Client: The target sequence is MNPHSRQLGPIIIYFLKTARFSEKEIALLTYDTRLFHDLDLFGDTAENILEILQREFNVDMSSFKFDKYFPTEYSQDVKHIDKLNTLLFFKFNAIARKHFLNIKEKVDGIYANYRPITLHMIEMSIREKKWADSIE
The starting binder, a nanobody, is QVQLVESGGGLVQAGGSLRLSCAASGSTFGINPMGWYRQAPGKQREVVATSTRSGITAYADSVKGRFTISRDNDKNTVDLQMNNLKPEDTADYYCRALVKIIPGLYDVYWGQGTQVTVSS

Backbone model:
Amino acid sequence: MNPHSRQLGPIIIYFLKTARFSEKEIALLTYDTRLFHDLDLFGDTAENILEILQREFNVDMSSFKFDKYFPTEYSQDVKHIDKLNTLLFFKFNAIARKHFLNIKEKVDGIYANYRPITLHMIEMSIREKKWADSIE
Amino acid sequence: QVQLVESGGGLVQAGGSLRLSCAASGSTFGINPMGWYRQAPGKQREVVATSTRSGITAYADSVKGRFTISRDNDKNTVDLQMNNLKPEDTADYYCRALVKIIPGLYDVYWGQGTQVTVSS
């Protein structure tokens, strides 16, 4: 089996269960899954999930800088993203589709300003007992 | 799987108030936004109010100034305070939540609904 395959190992599965992901959600994830960019985790929720590394796995998080990877809960970046989320909540009509796509393009640009955290990085940080700041 | 449970519906006289609550249970990370739809007899289901995790709210024009949505991110609950109720607000009220699974893919969850009846 390719070590970069979609099948998650027991260390990362335990982390995800500790973070209260369901079995159904875990089945959809891969090592390439990104916490902010793919799962829309940010703000206090992301802080709480990453604290699991220090609290439950004794990972040295001294080099971790939150705003490199995530917007804060009430930042302007989150507010722009949430405008898109509000449009998705309201049933979307064809007239708004071009406007929706323009907003999505701007939101995609916001995501590009943040460094991704993958599940691979999480597992490597647990194995190394130190926050992994490199992306493979 | 997310489950949404509504409460707080009932019978109230015009001019009165009700507070609806919706709690999400099960796997709740990634829920954004949460809010309320309603459906009156013989009408299509319509949006009432929504709240995002960052606190962005939106309301249907028909309820602005009378209804207030609030969200507790820690409990994954959303409440709808309905004041100055009118008979036209009579409907089944449904909690709705979106959960982003991967980019471009959302699951949509609905509650079973709670009935609000406003008598004249």
What is this target, and where does the binder sit on it?

Consultant: It is a DUF1493 family protein from Enterobacteriaceae, and the sequence may be one domain of it. The structures are modelled, and the binding verdicts only say how good each modelled interface looks; no experiment stands behind them. Numbering simply counts along each chain.

In the starting model, CDR1 reaches the target's A19, R20 and E25. CDR2 lies over its F89, F90, K79 and D82, with R53 extending to E73. CDR3 covers its L28, D38, D40 and L88. So the site mixes greasy patches with charged ones.

Client: The first mutant carries P to I at position 33 and A to N at position 58. In CDR1, P33 packs on the target's N85 and F89; in CDR2, A58 packs on its F90. Is it predicted to out-bind the starting design?

Consultant: No, it is predicted to fall short. The model settles on no trustworthy pose, so there are no new contacts to read. Polar N58 may suit the greasy F90 poorly, but the two mutations can't be separated.

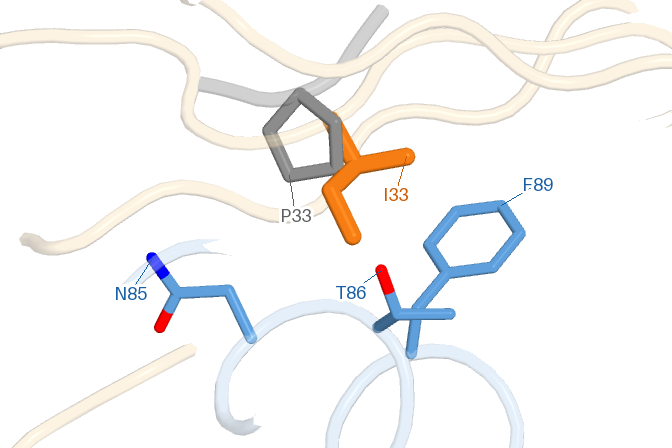
P to I at position 33 beside the target's N85, T86 and F89, with the old side chain gray, the new one orange and the target blue. The close-ups each come from a single predicted structure, whose polar contacts are dashed; the discussion ignores those that don't recur across predictions.

Client: Next, S to Y at position 27 and R to Y at position 96. S27 hydrogen-bonds to the target's E25. R96, in CDR3, packs on F89 and hydrogen-bonds to its backbone. Claim: this mutant and the running best, still the start, are predicted to bind about equally. True or false?

Consultant: True, about equally. Y27 now packs on the target's R20 and F21, and Y96 keeps the packing on F89. The hydrogen bonds to E25 and F89 go, as do some P33 and Y37 contacts. Plausibly, the new aromatic packing offsets those losses.

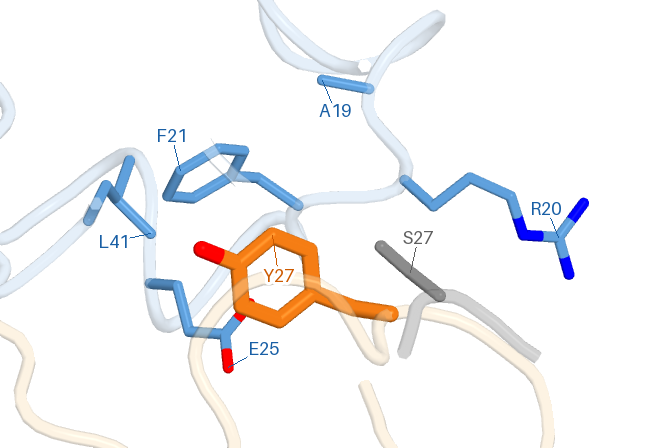
S to Y at position 27, with the old binder laid onto the new pose, near the target's R20, F21 and E25.

Client: Imagine a version that differs from the running best only by F to Y at position 29 and T to N at position 50. F29, in CDR1, packs on the target's A19, R20, T45 and I49; T50, in CDR2, packs on F89 and F90. How would its predicted affinity compare?

Consultant: Lower than the reference. Again the model commits to no pose. Both mutations add polarity where the old residues mainly pack, which may be the trouble, though the blame can't be divided.

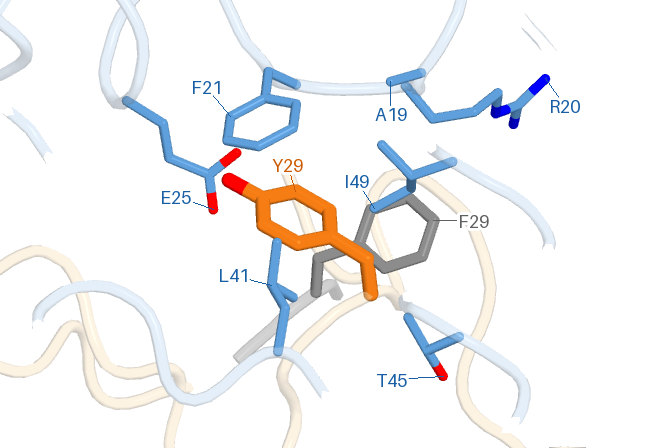
F to Y at position 29 near the target's A19, R20, T45 and I49.

Client: Now Y to F at position 106 alone. Y106, in CDR3, packs on the target's L88. Can this mutant out-bind the running best, going by the prediction?

Consultant: No, it is predicted to tie. F106 packs on L88 just as before, and S27 gains a hydrogen bond to the backbone of the target's R20. The tyrosine's hydroxyl touches nothing there, so losing it probably costs little.

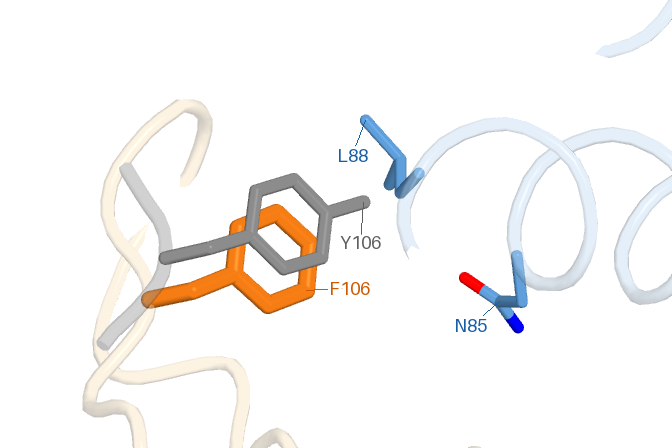
Y to F at position 106 near the target's N85 and L88.

Client: Claim: with T to R at position 50 and S to R at position 54, the mutant is predicted to match the running best. T50 packs on the target's F89 and F90, and S54 hydrogen-bonds to D82 through both side chain and backbone. True or false?

Consultant: False; the mutant is predicted to bind worse, with no reliable pose to inspect. Two long, charged side chains replace two small ones, so crowding is a fair suspicion, but which arginine matters more is unknown.

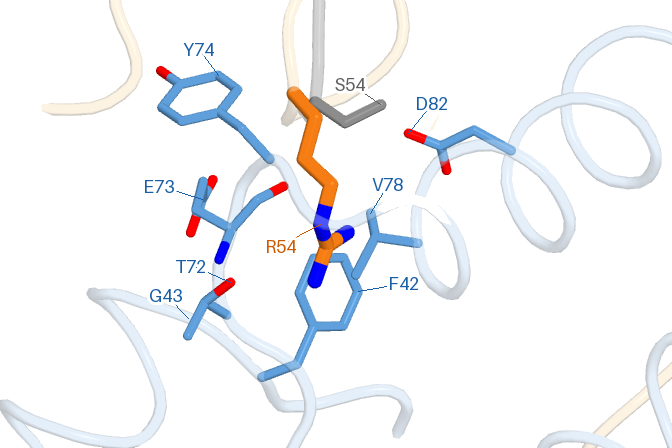
S to R at position 54, laid onto the earlier design's pose, near the target's F42, E73 and D82.

Client: Imagine the running best with only G to P at position 30. G30, in CDR1, has just a marginal contact with the target's L41. How would the predicted affinity compare?

Consultant: Higher than the reference, so P30 is carried forward. P30 packs on the target's L39, D40 and L41. Neighbouring T28 also packs on F21, hydrogen-bonds to the backbone of R20, and uses its own backbone to bond E25. The likely reason is that proline offers nonpolar surface that glycine lacks.

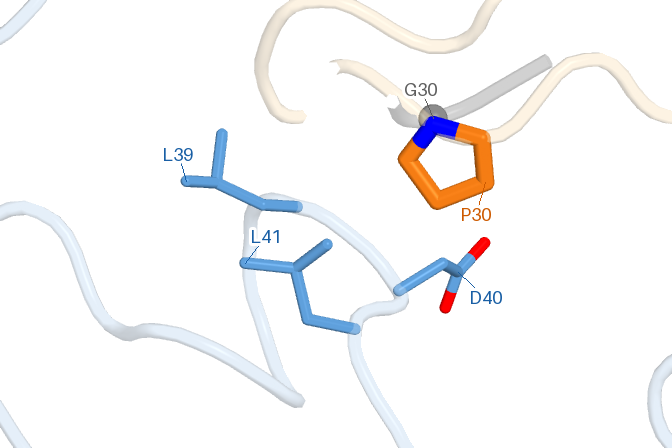
G to P at position 30 near the target's L39, D40 and L41.

Client: On that new running best, take I to D at position 56. I56, in CDR2, packs on the target's K79 and D82. Can the mutant out-bind it, by prediction?

Consultant: No, it is predicted to fall short. D56 forms a salt bridge with K79, but the isoleucine's packing is gone, and V47 loses its packing on F89. Presumably one new charge pair doesn't repay the lost nonpolar contact.

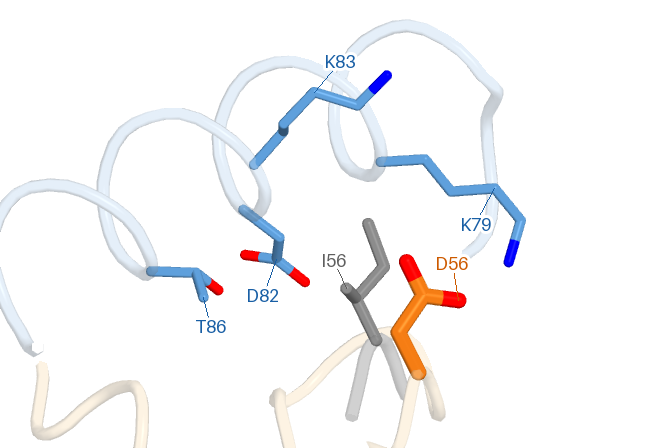
I to D at position 56 near the target's K79, D82 and K83.

Client: Claim: P to A at position 33 with I to V at position 56 is predicted to leave binding about equal. P33 packs on the target's N85 and F89, I56 on K79 and D82. True or false?

Consultant: False; the mutant is predicted to bind far worse, and the model finds no pose worth reading. Both replacements are smaller, so lost packing is a reasonable guess, without saying at which position.

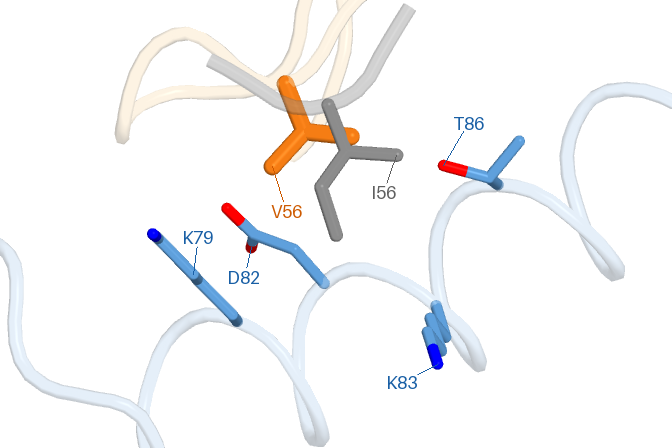
I to V at position 56 near the target's K79, D82 and K83.

Client: Imagine the running best with P to I at position 33 and T to S at position 52. T52, in CDR2, packs on the target's D82 and hydrogen-bonds to it; P33 is as before. How would the predicted affinity compare?

Consultant: Far lower than the reference, once more without a dependable pose. S52 keeps a hydroxyl, and I33 is still nonpolar, so polarity alone doesn't explain the loss. Proline's particular shape may matter at 33.

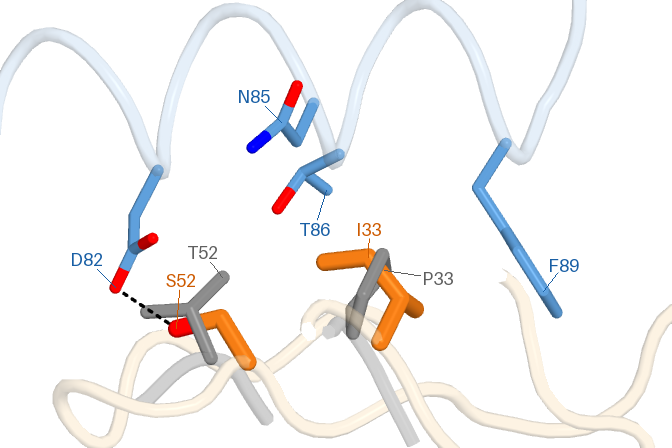
P to I at position 33 and T to S at position 52 near the target's D82, N85 and F89.

Client: Next, P to E at position 103 and Y to R at position 106, both in CDR3. P103 packs on the target's D38, and Y106 on L88. Is this mutant predicted to out-bind the running best?

Consultant: Yes, it is, and both mutations are carried forward. R106 hydrogen-bonds to the target's N85, and K100 gains a hydrogen bond to Y111. E103 sits near D38, a like charge that should not help by itself. R106's new bond is the likelier benefit, but this pair doesn't prove it.

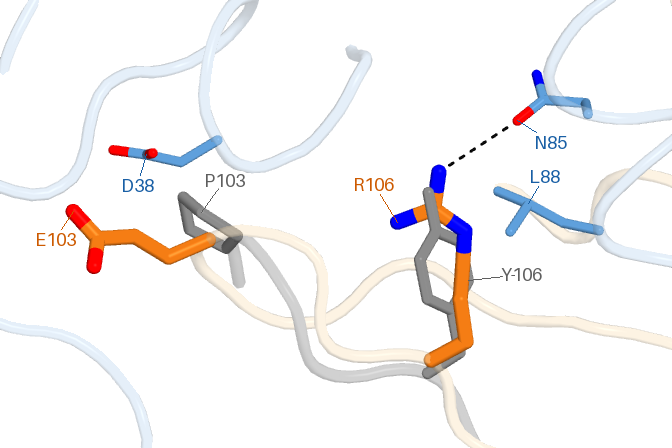
Y to R at position 106 and P to E at position 103 near the target's D38, N85 and L88.

Client: Claim: F to L at position 29 with P to N at position 33 is predicted to equal this running best. F29 now packs on the target's F21, E25, L28, L29 and L39, and its backbone bonds E25. P33 still packs on N85 and F89. True or false?

Consultant: False; the mutant is predicted to bind far worse, and no pose stands out. N33 puts a polar side chain where proline packs on F89, which may hurt, but L29 changes at the same time.

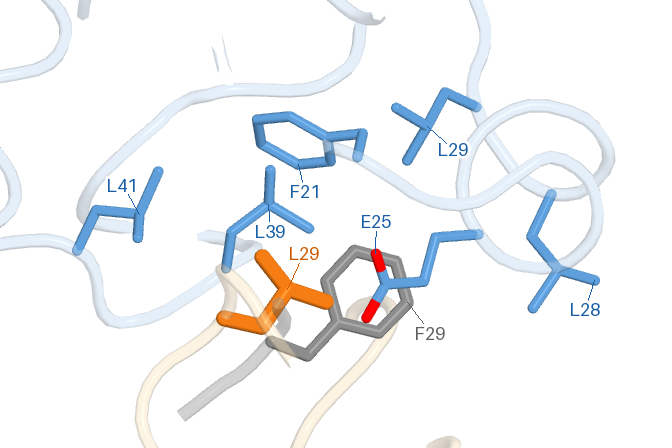
F to L at position 29 near the target's F21, E25, L28 and L39.

Client: Imagine the running best with S to A at position 27 and T to N at position 28. S27 hydrogen-bonds to the target's E25. T28 packs on R20 and F21, and hydrogen-bonds to E25 and the backbone of R20. How would the predicted affinity compare?

Consultant: Far lower than the reference. A27 holds no lasting contact. N28 keeps R20 but loses F21 and E25, and F29 loses its backbone bond to E25 and some packing. Losing so much of the polar link to E25 probably weakens this edge.

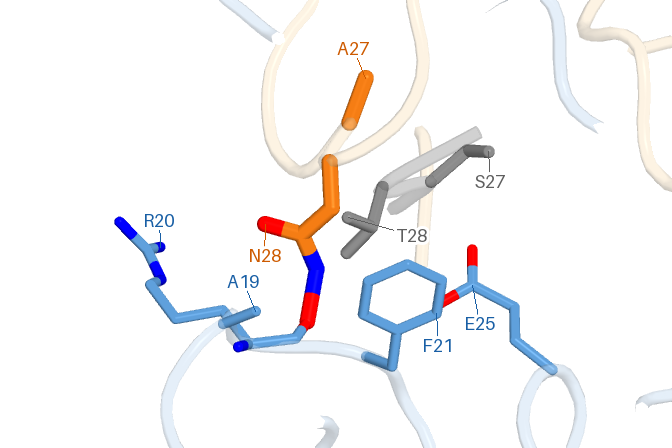
T to N at position 28 and S to A at position 27 near the target's R20, F21 and E25.

Client: Now G to A at position 35 and K to S at position 100. G35 scarcely meets the target's F89. K100, in CDR3, has a salt bridge with D40 and hydrogen bonds to Y111 and the backbone of H37. Can this mutant out-bind the running best, by prediction?

Consultant: No, it is predicted to fall far short. A35 packs on F89 and S100 hydrogen-bonds to N85, but K100's contacts with H37, D40 and Y111 vanish. Serine has no charge to offer D40, a likely part of the loss, though A35 could contribute.

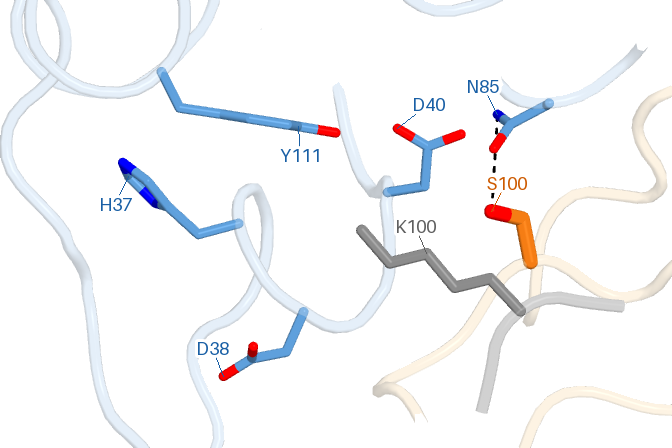
K to S at position 100 near the target's H37, D40, N85 and Y111.

Client: Claim: G to P at position 26 with P to D at position 33 is predicted to bind about as well as the running best. G26 only grazes the target's E25; P33 packs on N85 and F89. True or false?

Consultant: False; the mutant is predicted to bind far worse, with no pose the model can stand behind. A charged D33 facing F89 is a plausible problem, but P26 may share the blame.

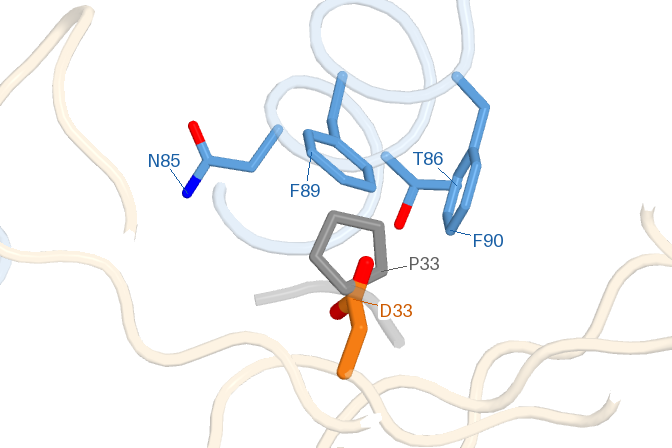
P to D at position 33 near the target's N85, F89 and F90.

Client: Imagine the running best with T to A at position 28 and N to A at position 32. T28 has its contacts with the target's R20, F21 and E25, and N32 hydrogen-bonds to D82. How would the predicted affinity compare?

Consultant: Far lower than the reference. A28 keeps only the packing on F21, and A32 makes no stable contact. F29 also loses its backbone bond to E25. Alanine's side chain can't hydrogen-bond, which probably explains much of this, but not how the loss divides.

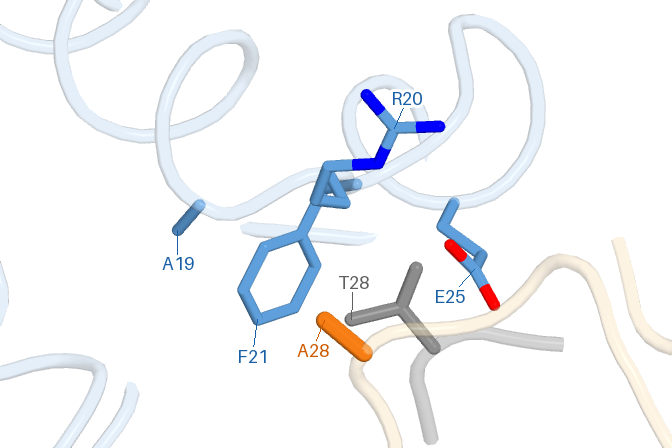
T to A at position 28 near the target's R20, F21 and E25.

Client: Take R to S at position 106 alone. R106 hydrogen-bonds to the target's N85. Is the mutant predicted to out-bind the running best?

Consultant: No, it is predicted to fall short. S106 reaches nothing steadily, and contacts from T28 and F29 to the target's E25 weaken too. Serine is probably too short to replace arginine here. This mutation stands alone, so it does support R106 in this design.

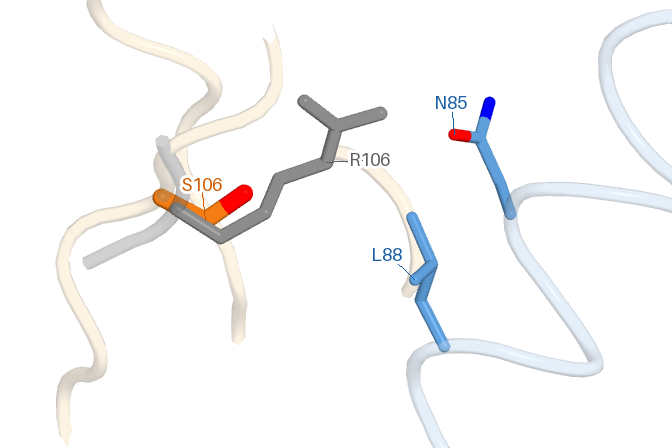
R to S at position 106 near the target's N85 and L88.

Client: Claim: F to L at position 29 with I to A at position 102 is predicted to match the running best. F29 packs on the target's F21, E25, L28, L29 and L39, with a backbone bond to E25; I102, in CDR3, packs on L28. True or false?

Consultant: False; the mutant is predicted to bind far better, and both mutations are carried forward. L29 keeps F21, L39 and the bond to E25. A102 pairs backbone to backbone with D38, E103's backbone also bonds D38, and I56 adds packing on K83. Yet packing on L28 is lost, so the contacts only partly explain so large a gain, and the credit stays shared.

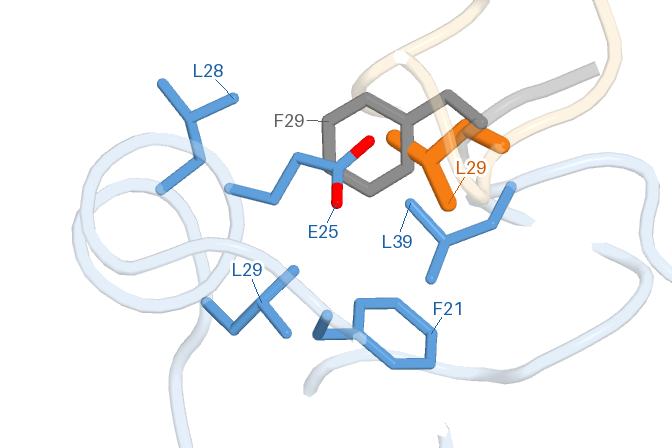
F to L at position 29 near the target's F21, E25, L28 and L39.

Client: Which design leads overall?

Consultant: This last one. It differs from the start by G30P, P103E, Y106R, F29L and I102A, and is predicted to bind far better, with a confidently modelled interface. In it, E103 also forms a salt bridge with the target's R34. The sequence is QVQLVESGGGLVQAGGSLRLSCAASGSTLPINPMGWYRQAPGKQREVVATSTRSGITAYADSVKGRFTISRDNDKNTVDLQMNNLKPEDTADYYCRALVKIAEGLRDVYWGQGTQVTVSS

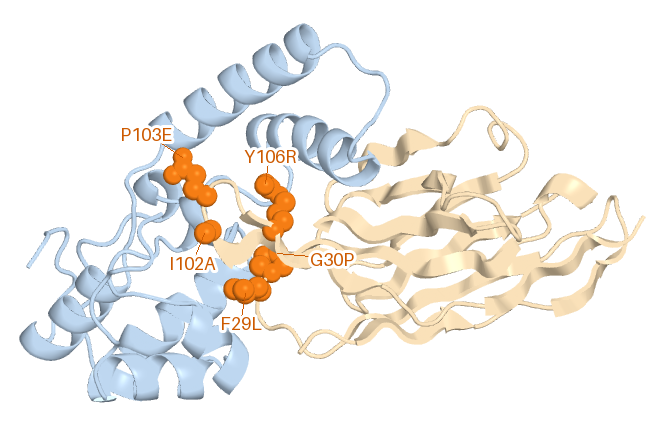
The whole final complex, target pale blue and binder pale orange, with the side chains that differ from the start as orange spheres.

Client: So what does this target want from a binder?

Consultant: The predictions favor proline at 33 against the target's N85 and F89. Mutants with I, A, N or D there all fall, though always alongside a second mutation. L29 appears in both a failure with N33 and the best design, which adds to the suspicion against N33.

Proline at 30 is favored on its own evidence, for packing by L39 and L41. At 56, keep a nonpolar isoleucine: aspartate alone loses, even with its salt bridge to K79. At 106, arginine reaching N85 beats serine; on the starting design, tyrosine and phenylalanine tie.

Other lessons are less certain, because the mutations came in pairs. Keep threonine at 28 for R20 and E25, small T50 against F89 and F90, and polar N32, T52 and S54 facing D82. Keep a lysine at 100 for D40 and Y111. Positions 27 and 96 look more forgiving, since tyrosine at both ties.

Avoid bulky charge at 50 and 54, and don't judge a mutation by one attractive new contact; what it displaces can matter more.